The target was the mitochondrial transcription termination factor-like protein from Oryzinae.

Target sequence: MGEKRLRQRMKFLTEDVGLEIPYIAQRPALMFYSIERRLLPRHCLINVLKRNGLLKINYDFYSTALISNEKFLDKFVHPYVESVPGIGDAYASSCAGCGVDQLKLLSKNKIMC

Starting minibinder sequence: HMSKEARRPILLNIMGAKVISYLLKGKDKKAVKEFKKTIKEFGEDSQAEDVVDSLKELIKELQ

This is the structural model for those sequences.
Amino acid sequence: MGEKRLRQRMKFLTEDVGLEIPYIAQRPALMFYSIERRLLPRHCLINVLKRNGLLKINYDFYSTALISNEKFLDKFVHPYVESVPGIGDAYASSCAGCGVDQLKLLSKNKIMC
Amino acid sequence: HMSKEARRPILLNIMGAKVISYLLKGKDKKAVKEFKKTIKEFGEDSQAEDVVDSLKELIKELQ
Repeated sequence: MGEKRLRQRMKFLTEDVGLEIPYIAQRPALMFYSIERRLLPRHCLINVLKRNGLLKINYDFYSTALISNEKFLDKFVHPYVESVPGIGDAYASSCAGCGVDQLKLLSKNKIMC
Repeated sequence: HMSKEARRPILLNIMGAKVISYLLKGKDKKAVKEFKKTIKEFGEDSQAEDVVDSLKELIKELQ
């Protein structure tokens, strides 16, 4: 039973996020964060910023996953609410369990100069 | 003088290493015991609330 649950979480990290097995093996905490309320929303939010050309450096996935909710908001959400209209509400909705569809819609548009 | 911010991922990684071994061996009861121990070690840390909720959900799924 528990092994199947572990395999489902490994599948998410490798297939949906794109992490390599040695990376995950050195960071076992990744297997136990909420997928629906933490990992997936944060992954999608970071991708929105990247596709809008707003991230100047590549952040390590584990580093973005482990920080507190408050620190994640201050670093990755609040600075961009004017650049990407609706990103704050879309991220909050995904963390509340509504899924990431609202966030994904924001990654289809580039910021107009 | 370890901060709560540094302590949280350390606790979760220590638990995770033990639990992965238990789950691969089919020892779900031992994994649940480790989840409960880790929840207790977080205590009243408001910044760990979502991690604690995640662990409680896993306990429900394994029982």

Every structure and effect here was computed rather than measured, with each effect resting on how a structure prediction model rated the interface.

## Candidate 1: N13V

Asn13, on the binder's first helix, lay against the target's Pro28 and Ala29 and hydrogen bonded to Tyr62 and the Ala29 backbone. With valine there, predicted binding was far weaker, and the starting design remained the reference for comparison. The binder could no longer be placed reliably, perhaps because valine's side chain could not supply the hydrogen bonds that had positioned the helix.

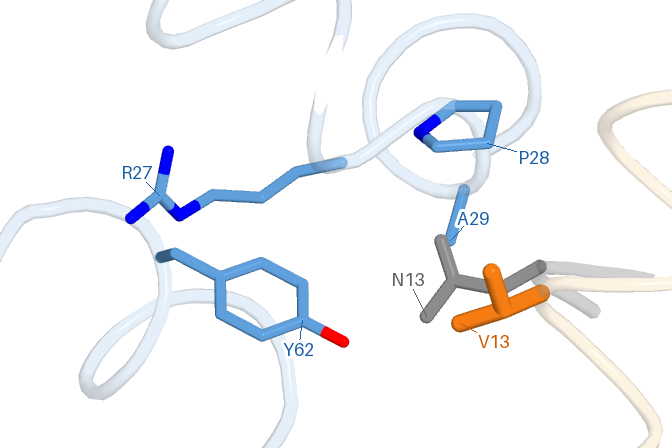
N13V is overlaid on the reference pose, with the old side chain gray, the new one orange, and target Arg27, Pro28, Ala29 and Tyr62 blue. In every panel, a dashed line is a polar contact in that particular model; some don't hold up in repeat predictions, and the text doesn't count them.

## Candidate 2: Q47I

Isoleucine replaced Gln47, a binder loop residue that hydrogen bonded to the target's Ser68. The result was a large predicted loss. No dependable binding arrangement emerged, but a branched, hydrophobic side chain may have been ill suited to this loop and its polar surroundings.

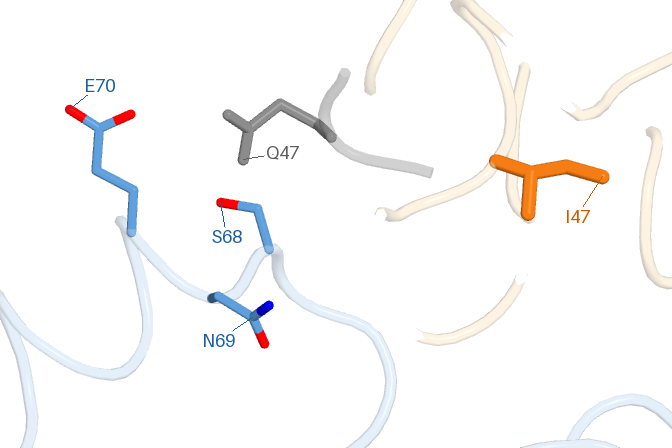
Q47I is overlaid on the reference pose beside target Ser68, Asn69 and Glu70.

## Candidate 3: I20A

The binder's Ile20 reached from the first helix to the target's Leu6, Pro28 and Phe32. Trimming it to alanine was predicted to be severely damaging, and the binder's position became uncertain. A lone methyl group probably left a gap where isoleucine had joined these nonpolar surfaces into a cluster.

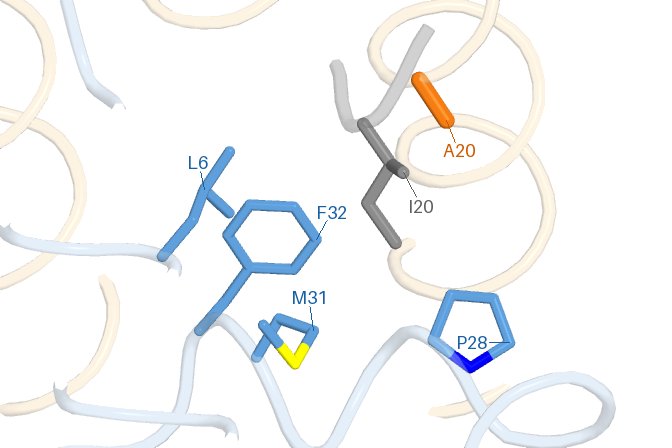
I20A is shown with target Leu6, Pro28, Met31 and Phe32.

## Candidate 4: D28F

Asp28, on the binder's second helix, hydrogen bonded to the backbone of the target's Gly2. The phenylalanine candidate was predicted to bind far more weakly. It gave no trustworthy contacts to inspect, though a bulky ring may have been hard to accommodate where a small, charged group had sat.

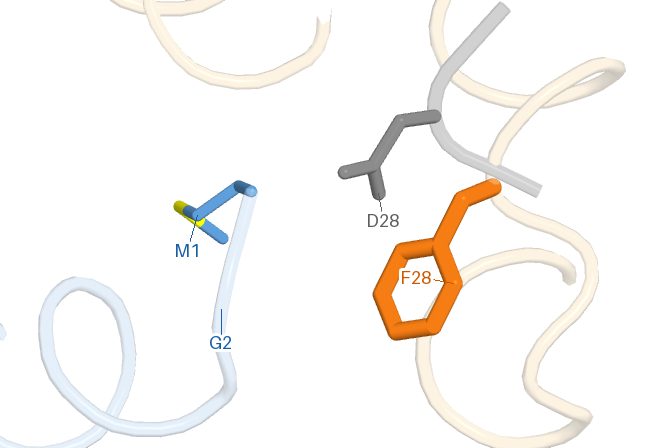
D28F appears beside target Met1 and Gly2.

## Candidate 5: V19I

This edit added a single carbon to Val19, which rested on the target's Phe32 from the binder's first helix. It was predicted to diminish binding sharply and left the docking unresolved. The space around the ring may have been too tight for even a chemically conservative enlargement.

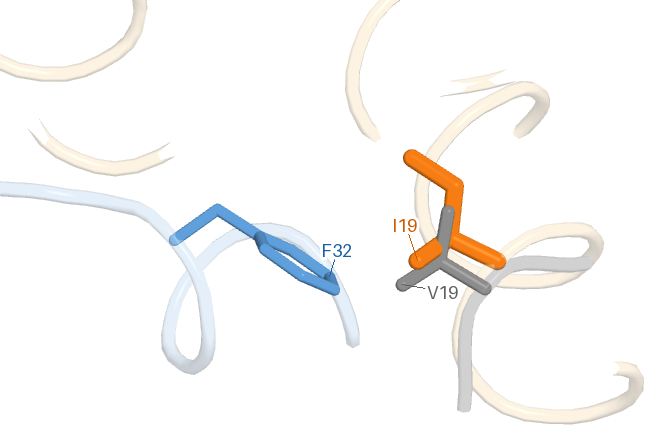
V19I is shown next to target Phe32.

## Candidate 6: D50M

On the binder's third helix, Asp50 formed a salt bridge with the target's Arg38. Methionine in its place brought a large predicted loss, with no convincing model of the complex. The neutral side chain presumably left the arginine without a compensating charge.

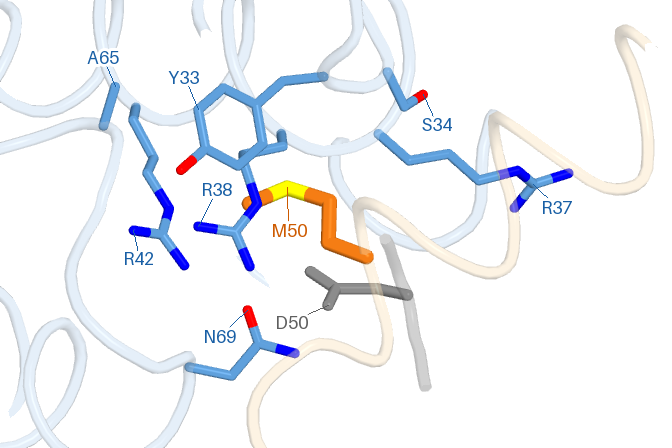
D50M is overlaid on the reference pose near target Tyr33, Ser34, Arg37, Arg38 and Arg42.

## Candidate 7: S54K

Lysine replaced the binder's Ser54, a third-helix residue that touched the target's Ser34 and hydrogen bonded to the backbone of Phe32 and Ser34. Predicted binding was much weaker, so the starting design was still the reference. The binder's placement was unreliable; a long, positive side chain plausibly fitted poorly so close to the backbone, with the target's Arg37 nearby.

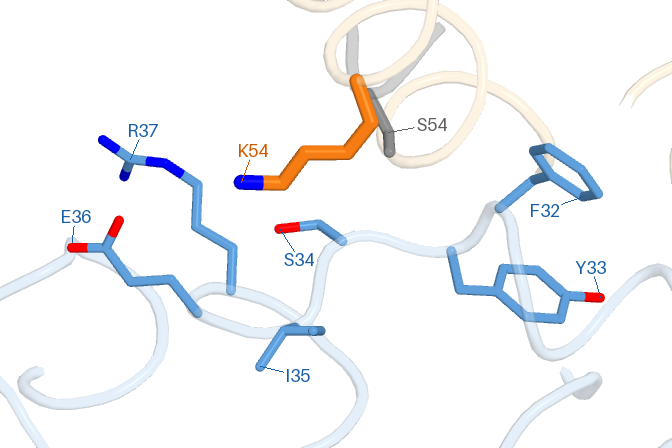
S54K is overlaid on the reference pose alongside target residues Phe32 through Arg37.

## Candidate 8: Q47S

The binder's Gln47, the loop partner of the target's Ser68, was changed to serine. This candidate was predicted to bind more tightly and became the reference. Ser47 made no consistent contact with the target, so the contacts did not explain the gain. Taken with the isoleucine result, it suggested that a small, polar residue suited the loop and that glutamine's hydrogen bond was dispensable.

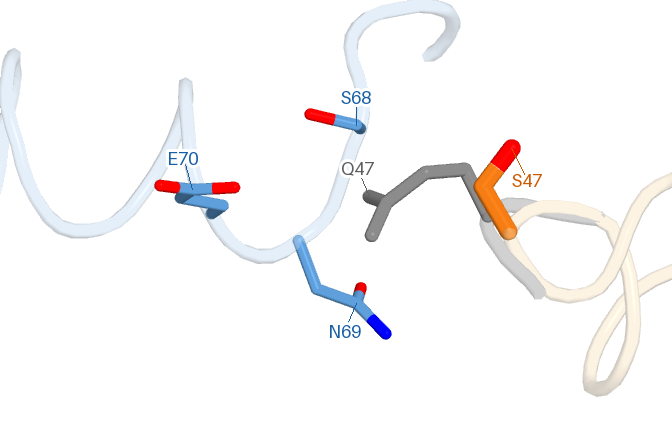
Q47S is shown with target Ser68, Asn69 and Glu70.

## Candidate 9: S54N

In the new reference, the binder's Ser54 touched the target's Ser34 and hydrogen bonded to the Phe32 backbone. Asparagine here was predicted to be advantageous, making Q47S/S54N the reference.

Asn54 kept both interactions. Elsewhere, binder Glu5 gained a hydrogen bond to the target's Ser68 backbone and binder Pro9 met the target's Leu66, while binder Asp28 lost its bond to the target's Gly2. Unlike lysine, a compact, neutral amide may have preserved the local bonding while letting the binder settle differently.

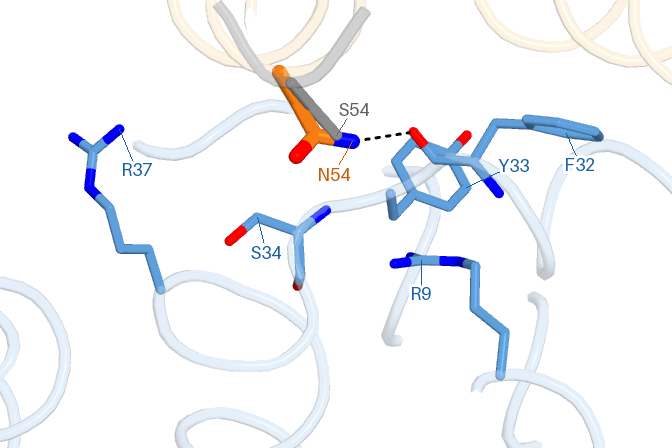
S54N appears among target Arg9, Phe32, Tyr33, Ser34 and Arg37.

## Candidate 10: E5L

Glu5, early in the binder's first helix, lay along the target's Lys71 as well as bonding to the Ser68 backbone. Changing it to leucine was predicted to diminish binding greatly. Leu5 only grazed Lys71, and the likely cost was giving up both a hydrogen bond and a negative charge near the lysine.

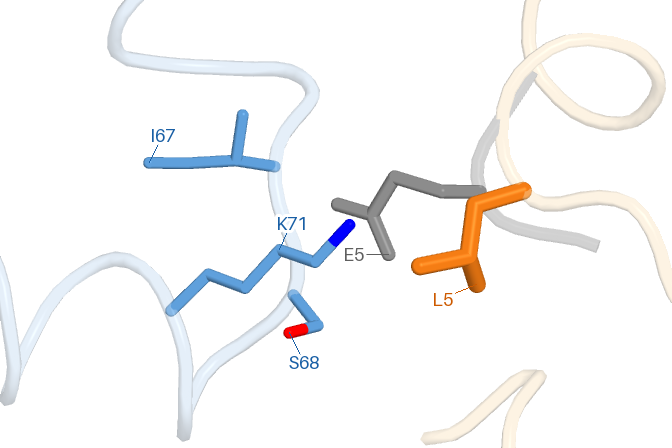
E5L is shown with target Ile67, Ser68 and Lys71.

## Candidate 11: E61L

Near the end of the binder's third helix, leucine replaced Glu61, the salt-bridge partner of the target's Arg5. Predicted binding was far weaker, and no reliable orientation was found. The charge pair had probably helped secure this end of the helix, a role leucine could not fill.

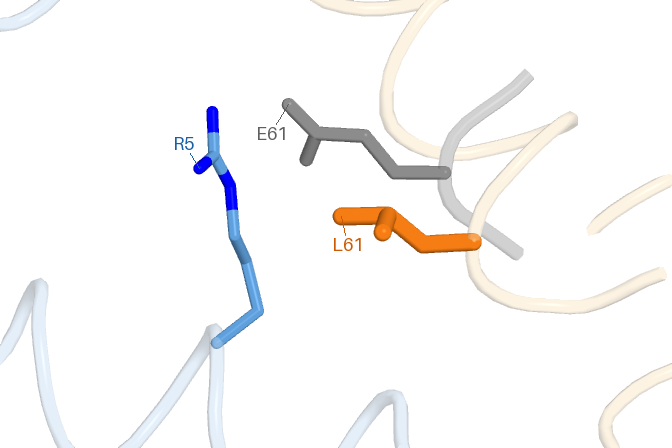
E61L appears beside target Arg5.

## Candidate 12: M15L

Met15, on the binder's first helix, leaned against the target's Phe32. Substituting leucine produced a large predicted loss.

Leu15 still touched the ring, but binder Asn13 lost its packing with the target's Ala29 and its bond to Tyr62, and binder Pro9 left the target's Leu66. Binder Glu5 reached the target's Ile67, while binder Arg8 bonded to the target's Tyr33 and approached its similarly charged Arg38. Leucine's branched shape may have nudged the whole helix out of position.

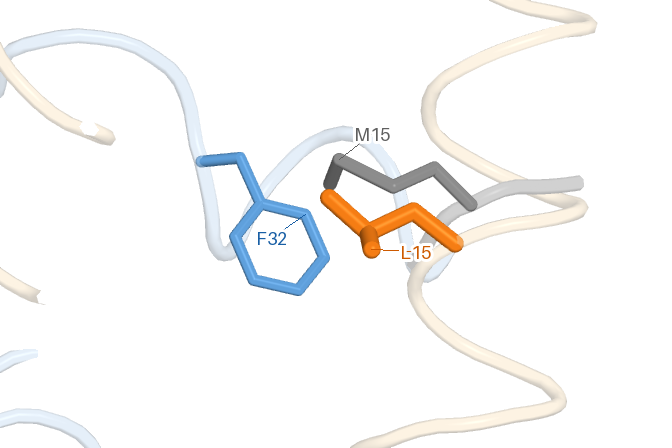
M15L is shown against target Phe32.

## Candidate 13: L58M

Leu58, on the binder's third helix, only brushed the target's Arg9 and Phe32. Methionine here was predicted to boost binding, and Q47S/S54N/L58M became the reference. Met58 settled against both target residues, probably because its longer, flexible chain could span a gap that leucine had left open.

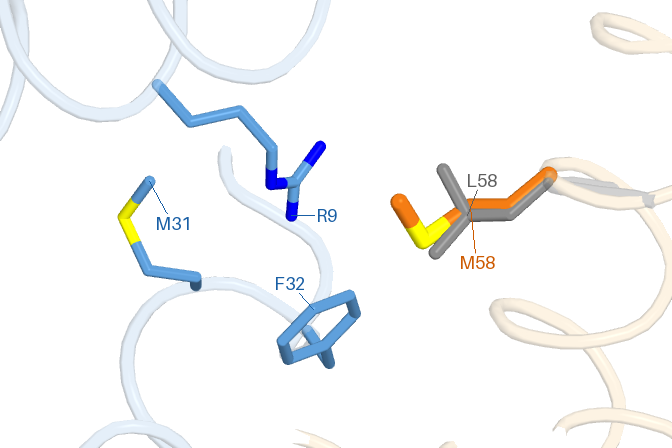
L58M appears with target Arg9, Met31 and Phe32.

## Candidate 14: E5L

The leucine edit was applied to the updated reference, where binder Glu5 touched the target's Ile67 and Lys71 and bonded to the Ser68 backbone. The candidate was predicted to bind more weakly, though the drop was smaller than before. Leu5 made only glancing contact with Ser68 and Lys71, again suggesting that this site favored glutamate's reach and polar tip.

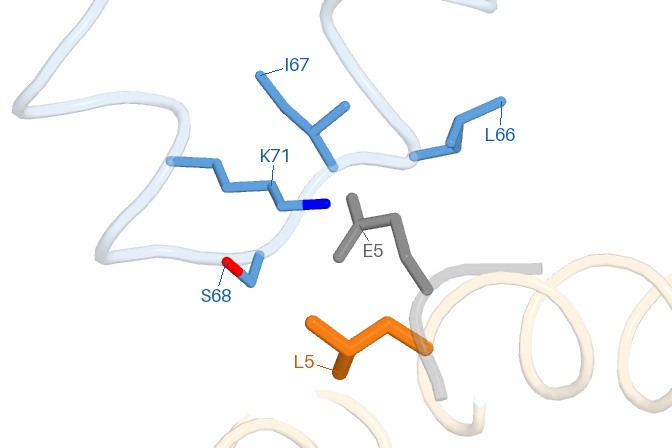
E5L is shown near target Leu66, Ile67, Ser68 and Lys71.

## Candidate 15: G16L

Gly16, within the binder's first helix, had only faint contact with the target's Pro28 and Phe32. Introducing leucine was predicted to be highly damaging.

Leu16 pressed against the target's Ala29 and Phe32, and binder Asn13, Ala17 and Ile20 picked up target Arg27, Pro28 and Met31, respectively. However, binder Glu5 lost the target's Ser68 and Lys71, and binder Pro9 lost target Leu66. The added bulk seemed to lever the start of the helix out of place, outweighing the new packing.

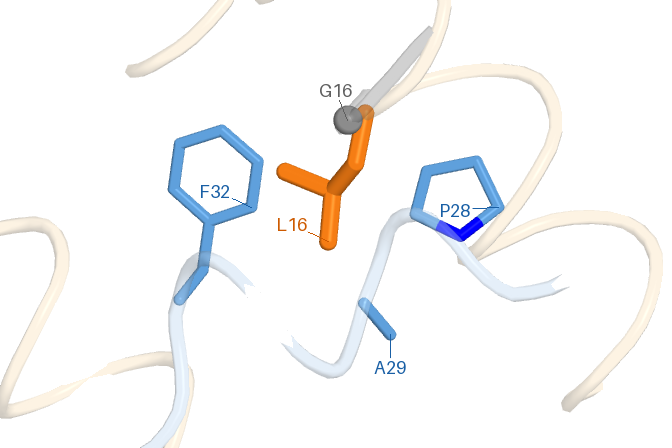
G16L appears with target Pro28, Ala29 and Phe32.

## Candidate 16: A17G

The binder's neighboring Ala17 scarcely reached the target's Pro28. Reducing it to glycine was predicted to be tolerated, with essentially no change, and the reference kept alanine. Gly17 had the same marginal contact, implying that the methyl group had contributed little.

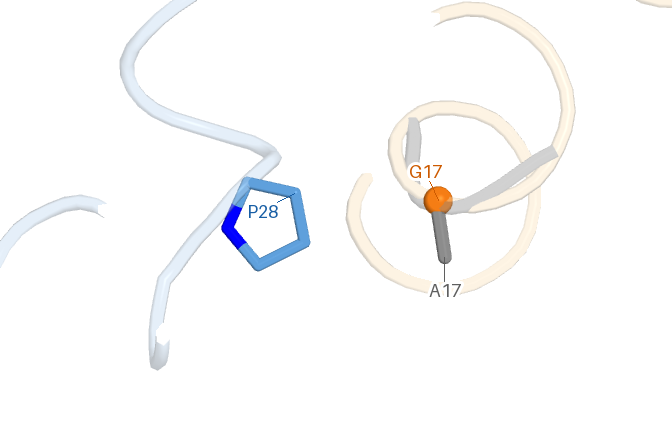
A17G is shown beside target Pro28.

## Candidate 17: L12R

Arginine replaced Leu12, which nestled against the target's Ala29 and Tyr33 from the binder's first helix. A large predicted loss followed.

Arg12 merely skimmed the target's Ala29 and Phe32. Binder Ala17, Ile20 and Thr38 gained contacts with target Pro28, Met31 and Phe32, respectively, but binder Glu5 and Pro9 lost the same partners as with G16L. A charged group on this largely nonpolar patch probably displaced the helix.

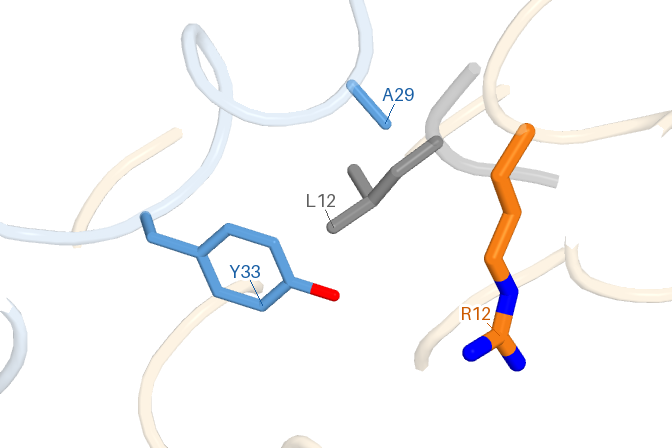
L12R appears next to target Ala29 and Tyr33.

## Candidate 18: M58T

The binder's Met58, lying across the target's Arg9 and Phe32, was changed to threonine. Predicted binding was much weaker, and the reference stood. Thr58 instead touched and hydrogen bonded to the target's Arg5. As with leucine, the likely problem was insufficient reach toward Arg9 and Phe32, which the new bond did not offset.

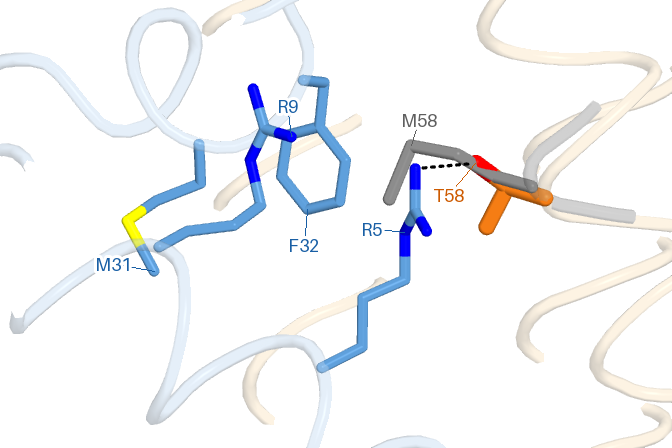
M58T is shown with target Arg5, Arg9, Met31 and Phe32.

## The design and its lessons

The best design overall carried Q47S/S54N/L58M and was predicted to bind far more tightly than the start, with a confidently modelled interface.

Final sequence: HMSKEARRPILLNIMGAKVISYLLKGKDKKAVKEFKKTIKEFGEDSSAEDVVDNLKEMIKELQ

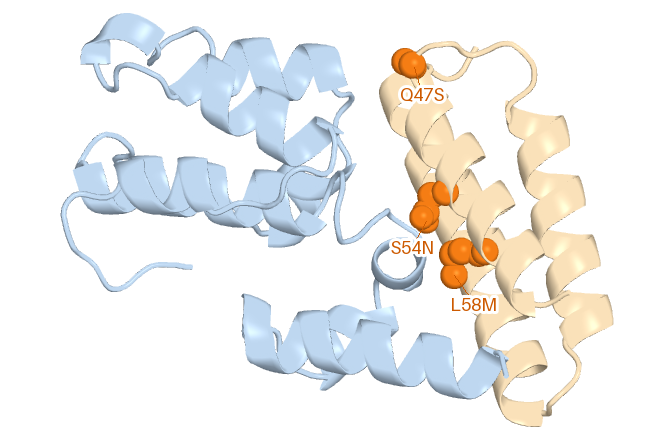
The whole final complex is shown with the target pale blue, the binder pale orange and the Q47S/S54N/L58M side chains as orange spheres.

The predictions favored a closely fitted hydrophobic cluster around the target's Phe32, built from binder Met15, Val19, Ile20, Phe35 and a long, flexible Met58. Binder Leu12 covered the target's Ala29 and Tyr33, while binder Val51, Leu23 and Leu24, none of them edited, extended the packing over target Tyr33 and Leu6.

Around that core, they favored matched polar partners: acidic binder residues at 50 and 61 for the target's Arg38 and Arg5, glutamate at binder position 5 for target Ser68 and Lys71, and asparagines at binder positions 13 and 54 for the target's backbone. Small residues suited the binder at 16 (glycine) and 47 (serine).

On the binder, the predictions argued against extra bulk at 16 or 19, leucine at 15, shorter side chains at 20 or 58, positive charge at 12 or 54, and hydrophobic replacements at 5, 13, 28, 47, 50 or 61. New contacts were not enough for a predicted gain when the first helix lost its existing ones.